# Substitutions in a nanobody directed at UPF0102 protein CLV25_10525

The target is UPF0102 protein CLV25_10525 from Rikenellaceae, or possibly one domain of it: MNELGAKGEELAILYLRTNGFKVLFTNWRYGHKEVDIIAEKNNVLHFVEVKARSQFYLDEPKLAVVRKKQNNIIIAADAFMQQRNDGREASFDIVSIVFYKNHHELEFIENAFEPNF

The starting binder is a nanobody (VHH) of 121 residues: QVQLVESGGGSVQAGGSLRLSCAASGVTSLIRVDGWFRQAPGKQREFVAAINIRTGDTYYADSVKGRFTITRDNAKNTMYLQMDSLKPEDTAVYYCNAFVIRSPTKATIYWGQGTQVTVSS

Every structure and outcome here comes from a prediction model, with no assay behind it. Residues are numbered sequentially along each chain, without an antibody numbering scheme.

The site on the target has two parts. A helix presents Leu11, Leu14 and Tyr15, flanked by Ala6, Lys7 and Glu10 at one end and Arg17, Thr18 and Asn19 at the other. Beside it, loop residue His103 leads into a strand running from His104 to Phe108.

In the starting model, the nanobody's CDR3 pairs with that strand through backbone hydrogen bonds from Thr105, Ala107 and Ile109. Binder residues including Val33, Phe37, Phe47, Tyr59 and Phe99 cover the helix. Each mutant is made from the working design, meaning the best sequence so far, and is compared with it.

## N52T

Binder Asn52, in CDR2, has no consistent contact with the target. With threonine in its place, the mutant scores below the working design. The model cannot place the complex reliably, so the contacts offer no explanation. One possibility is that a side chain branched next to the backbone disturbs the shape of CDR2.

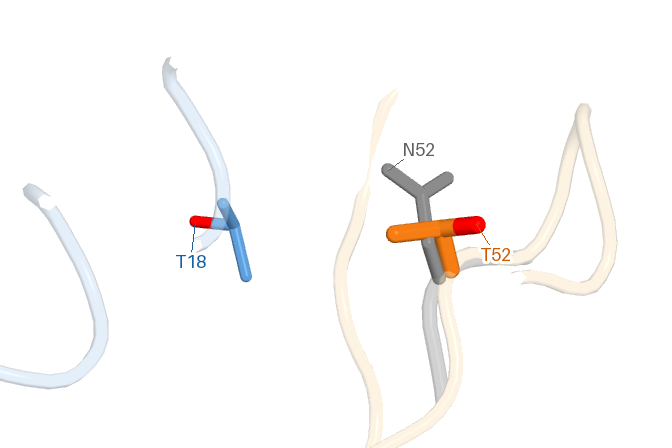
N52T is shown near target Thr18, with the old side chain in gray, the new one in orange and the target in blue. Each close-up shows one of several predicted models, with close polar atoms joined by dashes; the text counts only contacts that most of the models share.

## K106A

Lys106 in CDR3 lies against target Glu107, and this substitution trims it to a methyl group. Computed binding goes down. Ala106 only grazes target Tyr15, Leu106 and Glu107, while binder Arg102 gains a salt bridge to target Glu105. That new pairing apparently does not make up for losing a long, positive side chain beside an acidic one.

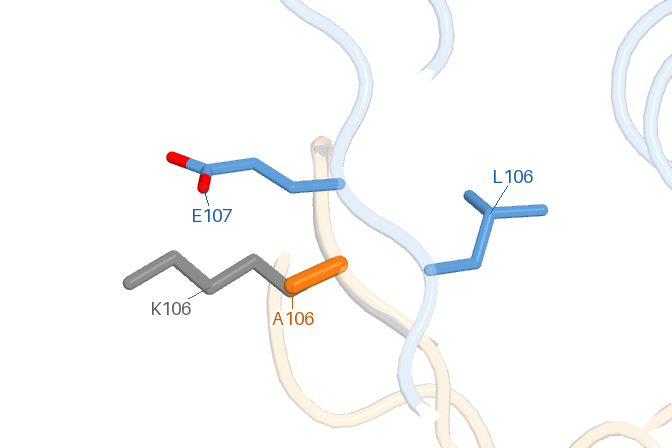
K106A is shown with target Leu106 and Glu107.

## A50T

Ala50 in CDR2 makes glancing contact with target Leu14. Threonine adds a hydroxyl and a methyl group, and predicted binding is much weaker. No dependable binding pose emerges. The position may have too little room for a branched side chain.

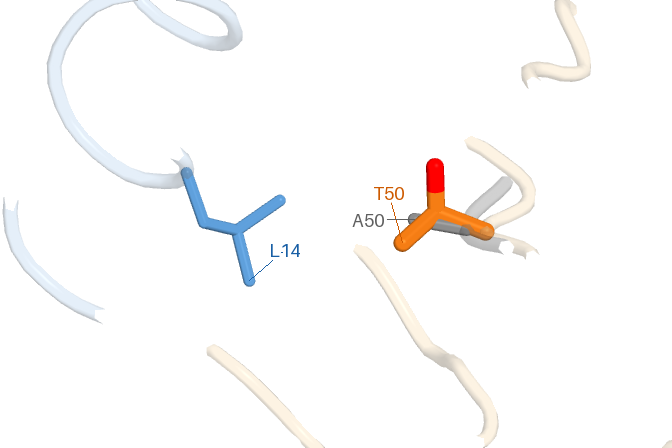
A50T is shown beside target Leu14.

## Y59T

Threonine replaces Tyr59, a CDR2 residue that rests on target Thr18. The mutant is far inferior by the score, and its placement on the target is uncertain. A plausible reading is that the short threonine cannot cover this end of the helix as the aromatic ring does.

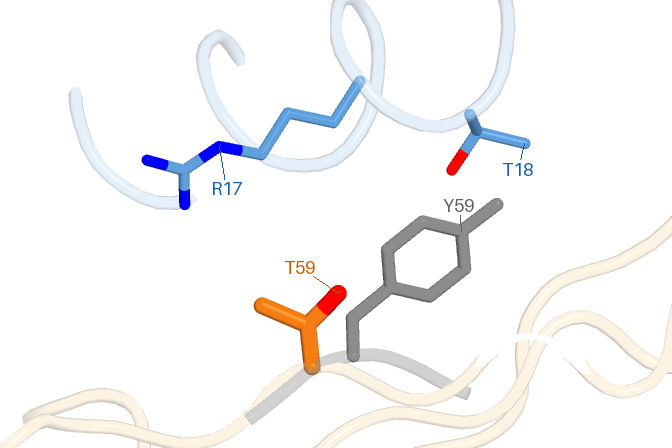
Y59T is shown with target Arg17 and Thr18.

## A50D

This substitution puts a negative charge at binder Ala50, on the fringe of target Leu14. It is expected to reduce affinity sharply. The model settles on no trustworthy pose, but a carboxylate would be costly to bury beside a leucine. Together with A50T, the result suggests that this position suits a small, nonpolar residue.

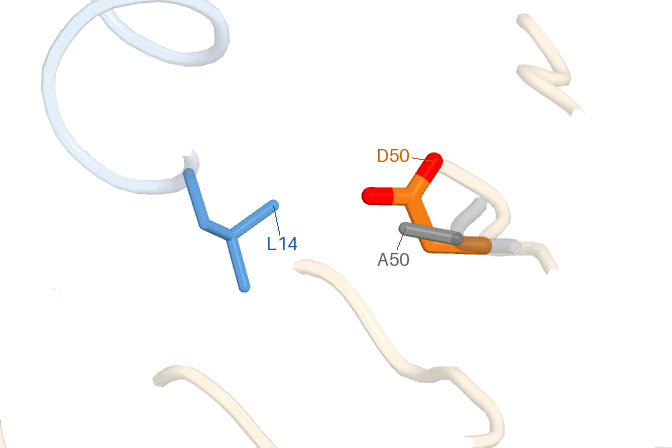
A50D is shown beside target Leu14.

## A107L

Ala107 in CDR3 forms a backbone hydrogen bond with target Leu106. Enlarged to leucine, it gives a mutant that scores far below the working design. The modelled complex is too uncertain to supply new contacts. Leucine's particular shape may fit poorly where the strands pair, although one substitution cannot separate shape from size.

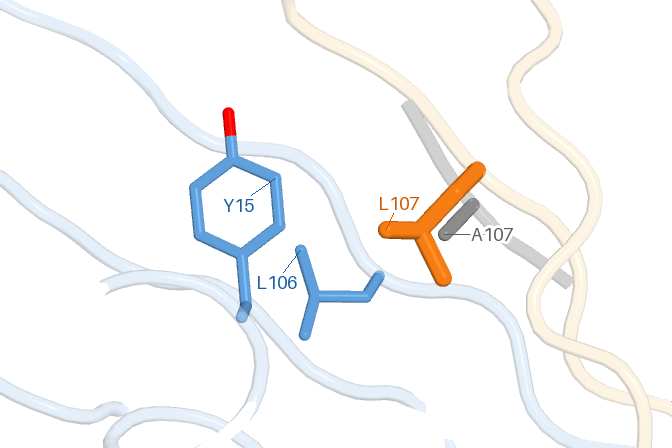
A107L is shown with target Tyr15 and Leu106.

## I109L

Ile109 in CDR3 nestles among target Leu11, His104 and Leu106, and its backbone bonds to that of His104. Leucine keeps the same atoms but moves the branch one carbon outward. Computed binding goes down steeply, and no reliable pose remains. Since size and hydrophobicity hardly change, the likely cause is geometry: isoleucine's branch at the beta carbon favors an extended strand and may fit this hollow more closely.

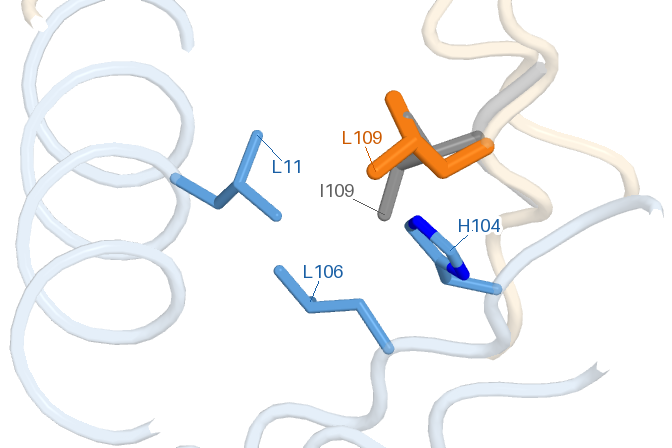
I109L is laid onto the working design's pose, with target Leu11, His104 and Leu106.

## N52P

Proline replaces binder Asn52, which has no regular partner on the target. Predicted binding is far weaker, and the mutant's position on the target is unresolved. Proline restricts the backbone and removes its amide hydrogen, so it may distort CDR2 and displace neighbors that do touch the helix.

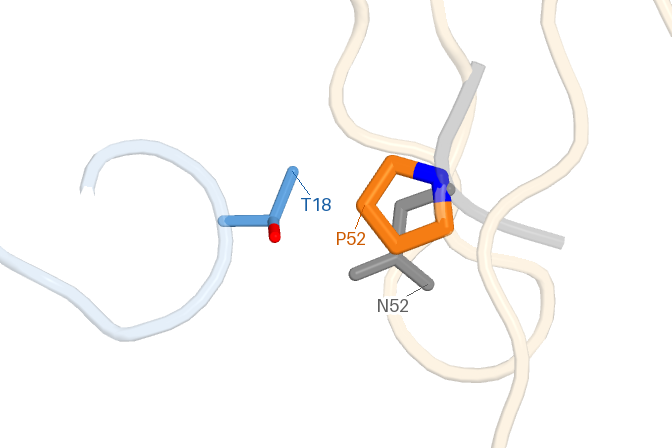
N52P is shown near target Thr18.

## A107I

Binder Ala107, which meets target Leu106 through the backbone, now becomes isoleucine. The mutant scores above the working design, and A107I is carried forward.

Ile107 keeps the hydrogen bond and adds packing against target Tyr15 and Leu106, linking helix and strand. Added hydrophobic bulk alone cannot explain the gain, because leucine has the opposite effect. More likely, beta branching supports the strand while directing that bulk where it fits.

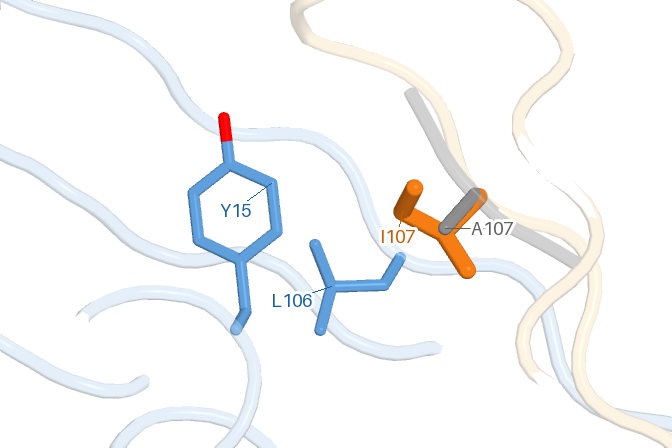
A107I is shown with target Tyr15 and Leu106.

## N52Q

Glutamine lengthens binder Asn52, which lacks a stable target contact, by one methylene group. The substitution is expected to enhance affinity, and it joins A107I in the working design.

Gln52 just brushes target Thr18, too faint a contact to explain the gain with confidence. Unlike threonine and proline, glutamine keeps a flexible side chain ending in an amide, which may preserve the loop while reaching a little farther.

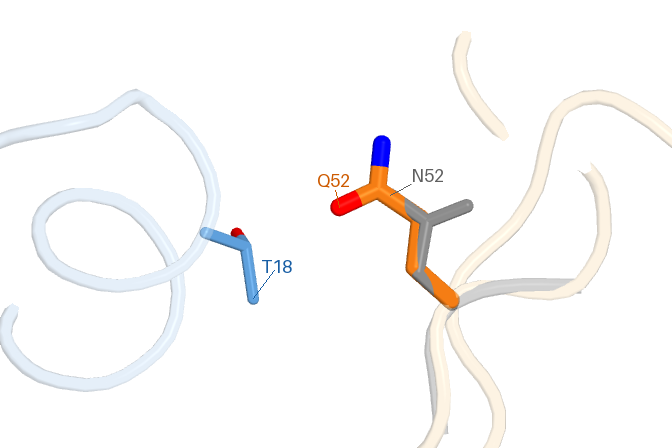
N52Q is shown near target Thr18.

## I101Y

Ile101 in CDR3 makes no lasting contact with the target. When it becomes tyrosine, computed binding goes up, and the working design is now N52Q/I101Y/A107I.

Tyr101 lies against target Tyr15 and hydrogen-bonds to target Asn19. A ring tipped with a hydroxyl seems well matched to this pair of aromatic and polar neighbors. Elsewhere, binder Gln44 loses contact with target Ala6, and binder Arg45 is no longer close to target Lys7. Separating those two positive charges may also help.

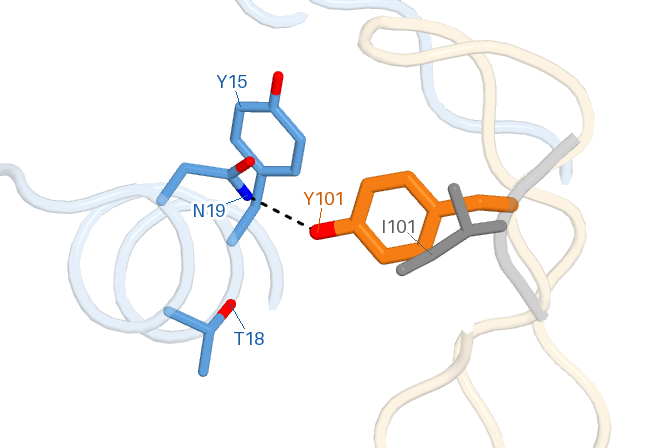
I101Y is shown with target Tyr15, Thr18 and Asn19.

## I109T

Threonine replaces binder Ile109, which contacts target Leu11, His104 and Leu106. The mutant is inferior by the score, so isoleucine stays.

Thr109 retains the backbone bond to target His104 but loses the packing. Binder Gln44 also returns to target Ala6, and binder Arg45 to the like-charged target Lys7. Threonine's beta branch probably maintains the strand, but the side chain appears too small and polar to fill the space.

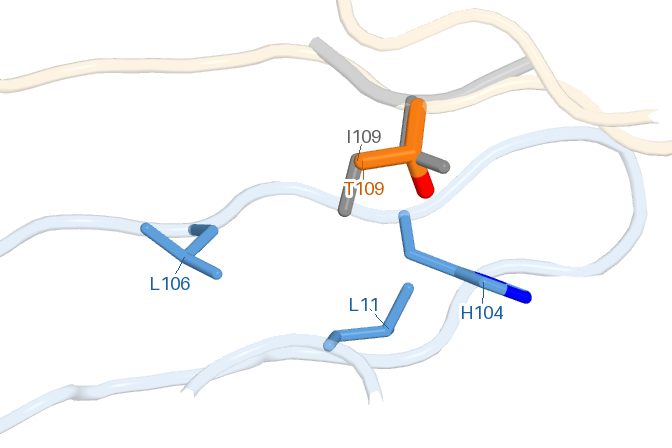
I109T is shown with target Leu11, His104 and Leu106.

## P104W

Pro104 in CDR3 uses its backbone to hydrogen-bond with target Tyr15. Changing it to tryptophan leaves predicted binding about the same, and proline is retained. Trp104 makes the same bond and gains no steady contact through its large ring, which suggests that the backbone does the work here.

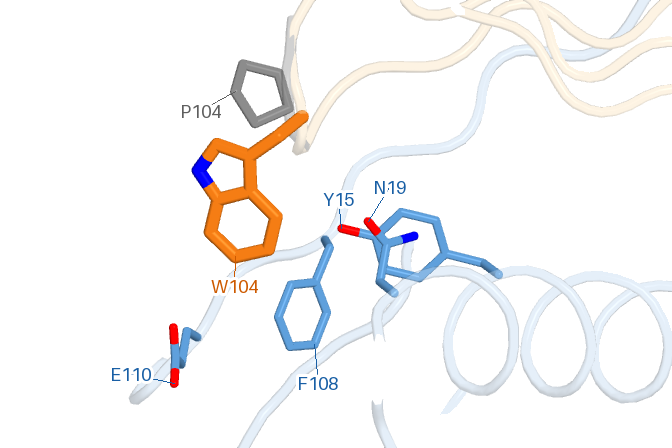
P104W is shown with target Tyr15, Asn19, Phe108 and Glu110.

## T105V

In the working design, CDR3 residue Thr105 leans on target Phe108, and their backbones share a hydrogen bond. Valine swaps the hydroxyl for a methyl group. The mutant scores about level with the working design and is not adopted. Val105 preserves both interactions, so the hydroxyl appears dispensable.

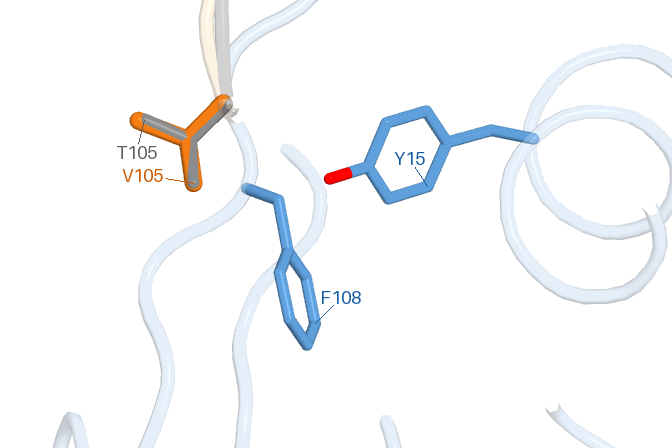
T105V is shown with target Tyr15 and Phe108.

## I109N

Asparagine brings a polar amide to the place where binder Ile109 meets target Leu11, His104 and Leu106. Predicted binding is much weaker.

Asn109 keeps the backbone bond and packing with target His104 but loses both leucines. Next door, binder Thr108 loses its hydrogen bond and packing with target Glu105. Asparagine is neither hydrophobic nor beta-branched, and the leucine and threonine mutants suggest that both properties matter.

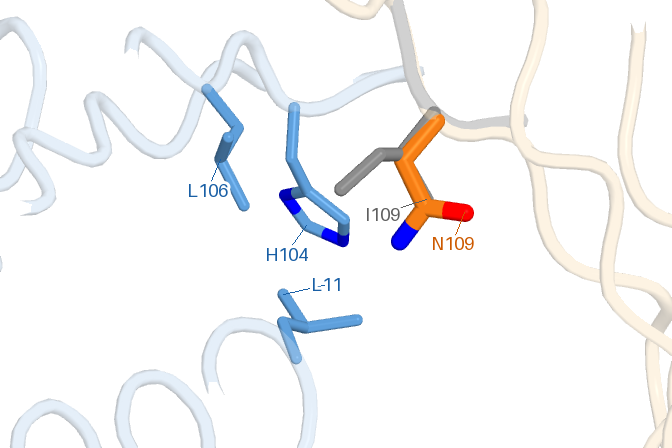
I109N is shown with target Leu11, His104 and Leu106.

## T108R

Thr108 in CDR3 touches target His103 and Glu105 and hydrogen-bonds to the latter. With arginine there, computed binding is essentially unchanged, and threonine stays. Arg108 still contacts target His103 and forms a salt bridge with target Glu105. One polar interaction seems to replace another of similar worth, perhaps because ordering and desolvating arginine offsets the attraction.

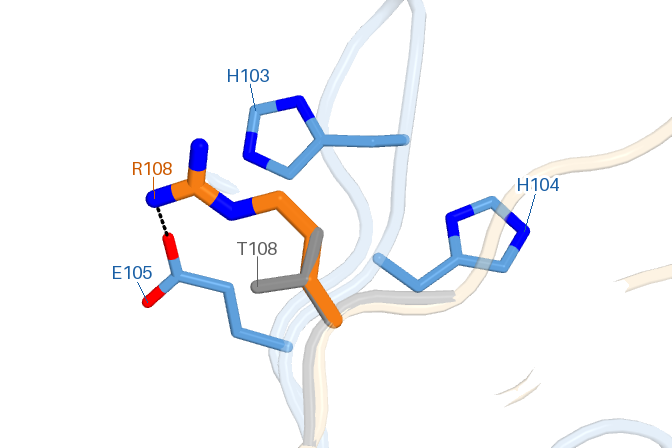
T108R is shown with target His103, His104 and Glu105.

## Y110V

Valine replaces Tyr110, a CDR3 residue lying against target His103. The two designs are comparable by the score, and tyrosine is kept. Val110 scarcely reaches the histidine, while binder Tyr59 gains contact with target Arg17. Either the ring contributes little or the new contact compensates for its loss.

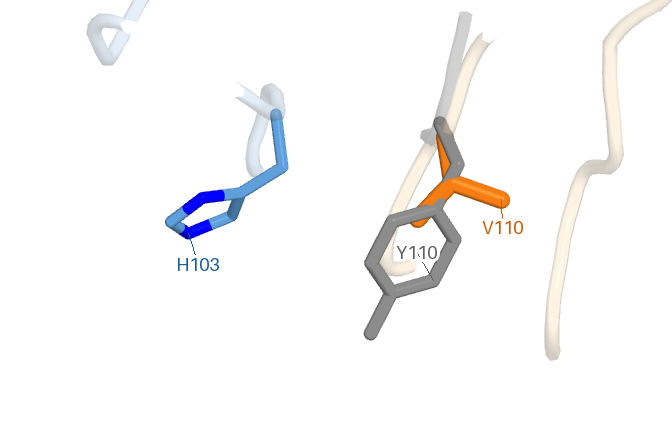
Y110V is shown beside target His103.

## T105G

Glycine removes the side chain of binder Thr105, which meets target Phe108 through both packing and a backbone bond. Expected affinity hardly moves, and the working design stands.

Gly105 keeps the backbone bond but loses the packing, and binder Pro104 loses its hydrogen bond to target Tyr15. With threonine, valine and glycine all faring alike, this side chain probably adds little.

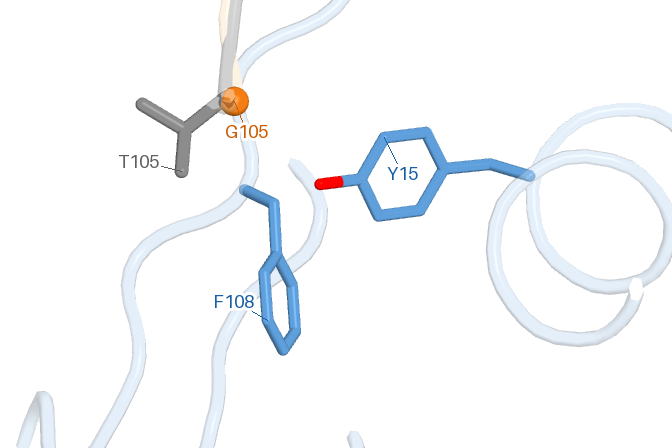
T105G is shown with target Tyr15 and Phe108.

## The resulting design: N52Q/I101Y/A107I

The best design overall carries N52Q/I101Y/A107I. Its predicted binding is much stronger than that of the starting nanobody, and its interface is modelled with confidence.

Its sequence is: QVQLVESGGGSVQAGGSLRLSCAASGVTSLIRVDGWFRQAPGKQREFVAAIQIRTGDTYYADSVKGRFTITRDNAKNTMYLQMDSLKPEDTAVYYCNAFVYRSPTKITIYWGQGTQVTVSS

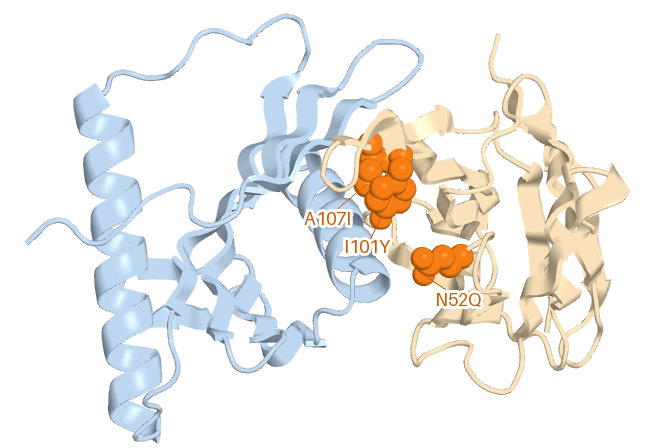
The whole complex is shown with the target in pale blue, the binder in pale orange and the N52Q/I101Y/A107I side chains as orange spheres.

## What this target wants from a binder

The predictions favor a CDR3 that pairs its backbone with target His104, Leu106 and Phe108 while filling the hydrophobic surface between strand and helix. Isoleucine is the preferred residue among those tried at binder positions 107 and 109, probably because it combines nonpolar bulk with beta branching.

Along the helix, the favored design relies on aromatic residues. Binder Tyr101 reaches target Tyr15 and Asn19, and binder Tyr59 covers target Thr18. The binder's Phe37, Phe47, Phe99 and Trp111 surround target Leu11 and Leu14, though no mutant tests them. The predictions also prefer a small alanine at binder position 50, glutamine at 52, and lysine at 106 beside target Glu107. Binder positions 104, 105, 108 and 110 tolerate the substitutions tried without gaining from them.

The binder changes to avoid, by these predictions, are leucine at 107 or 109, polar residues at 109, larger polar or charged residues at 50, threonine or proline at 52, and shortening Tyr59 or Lys106.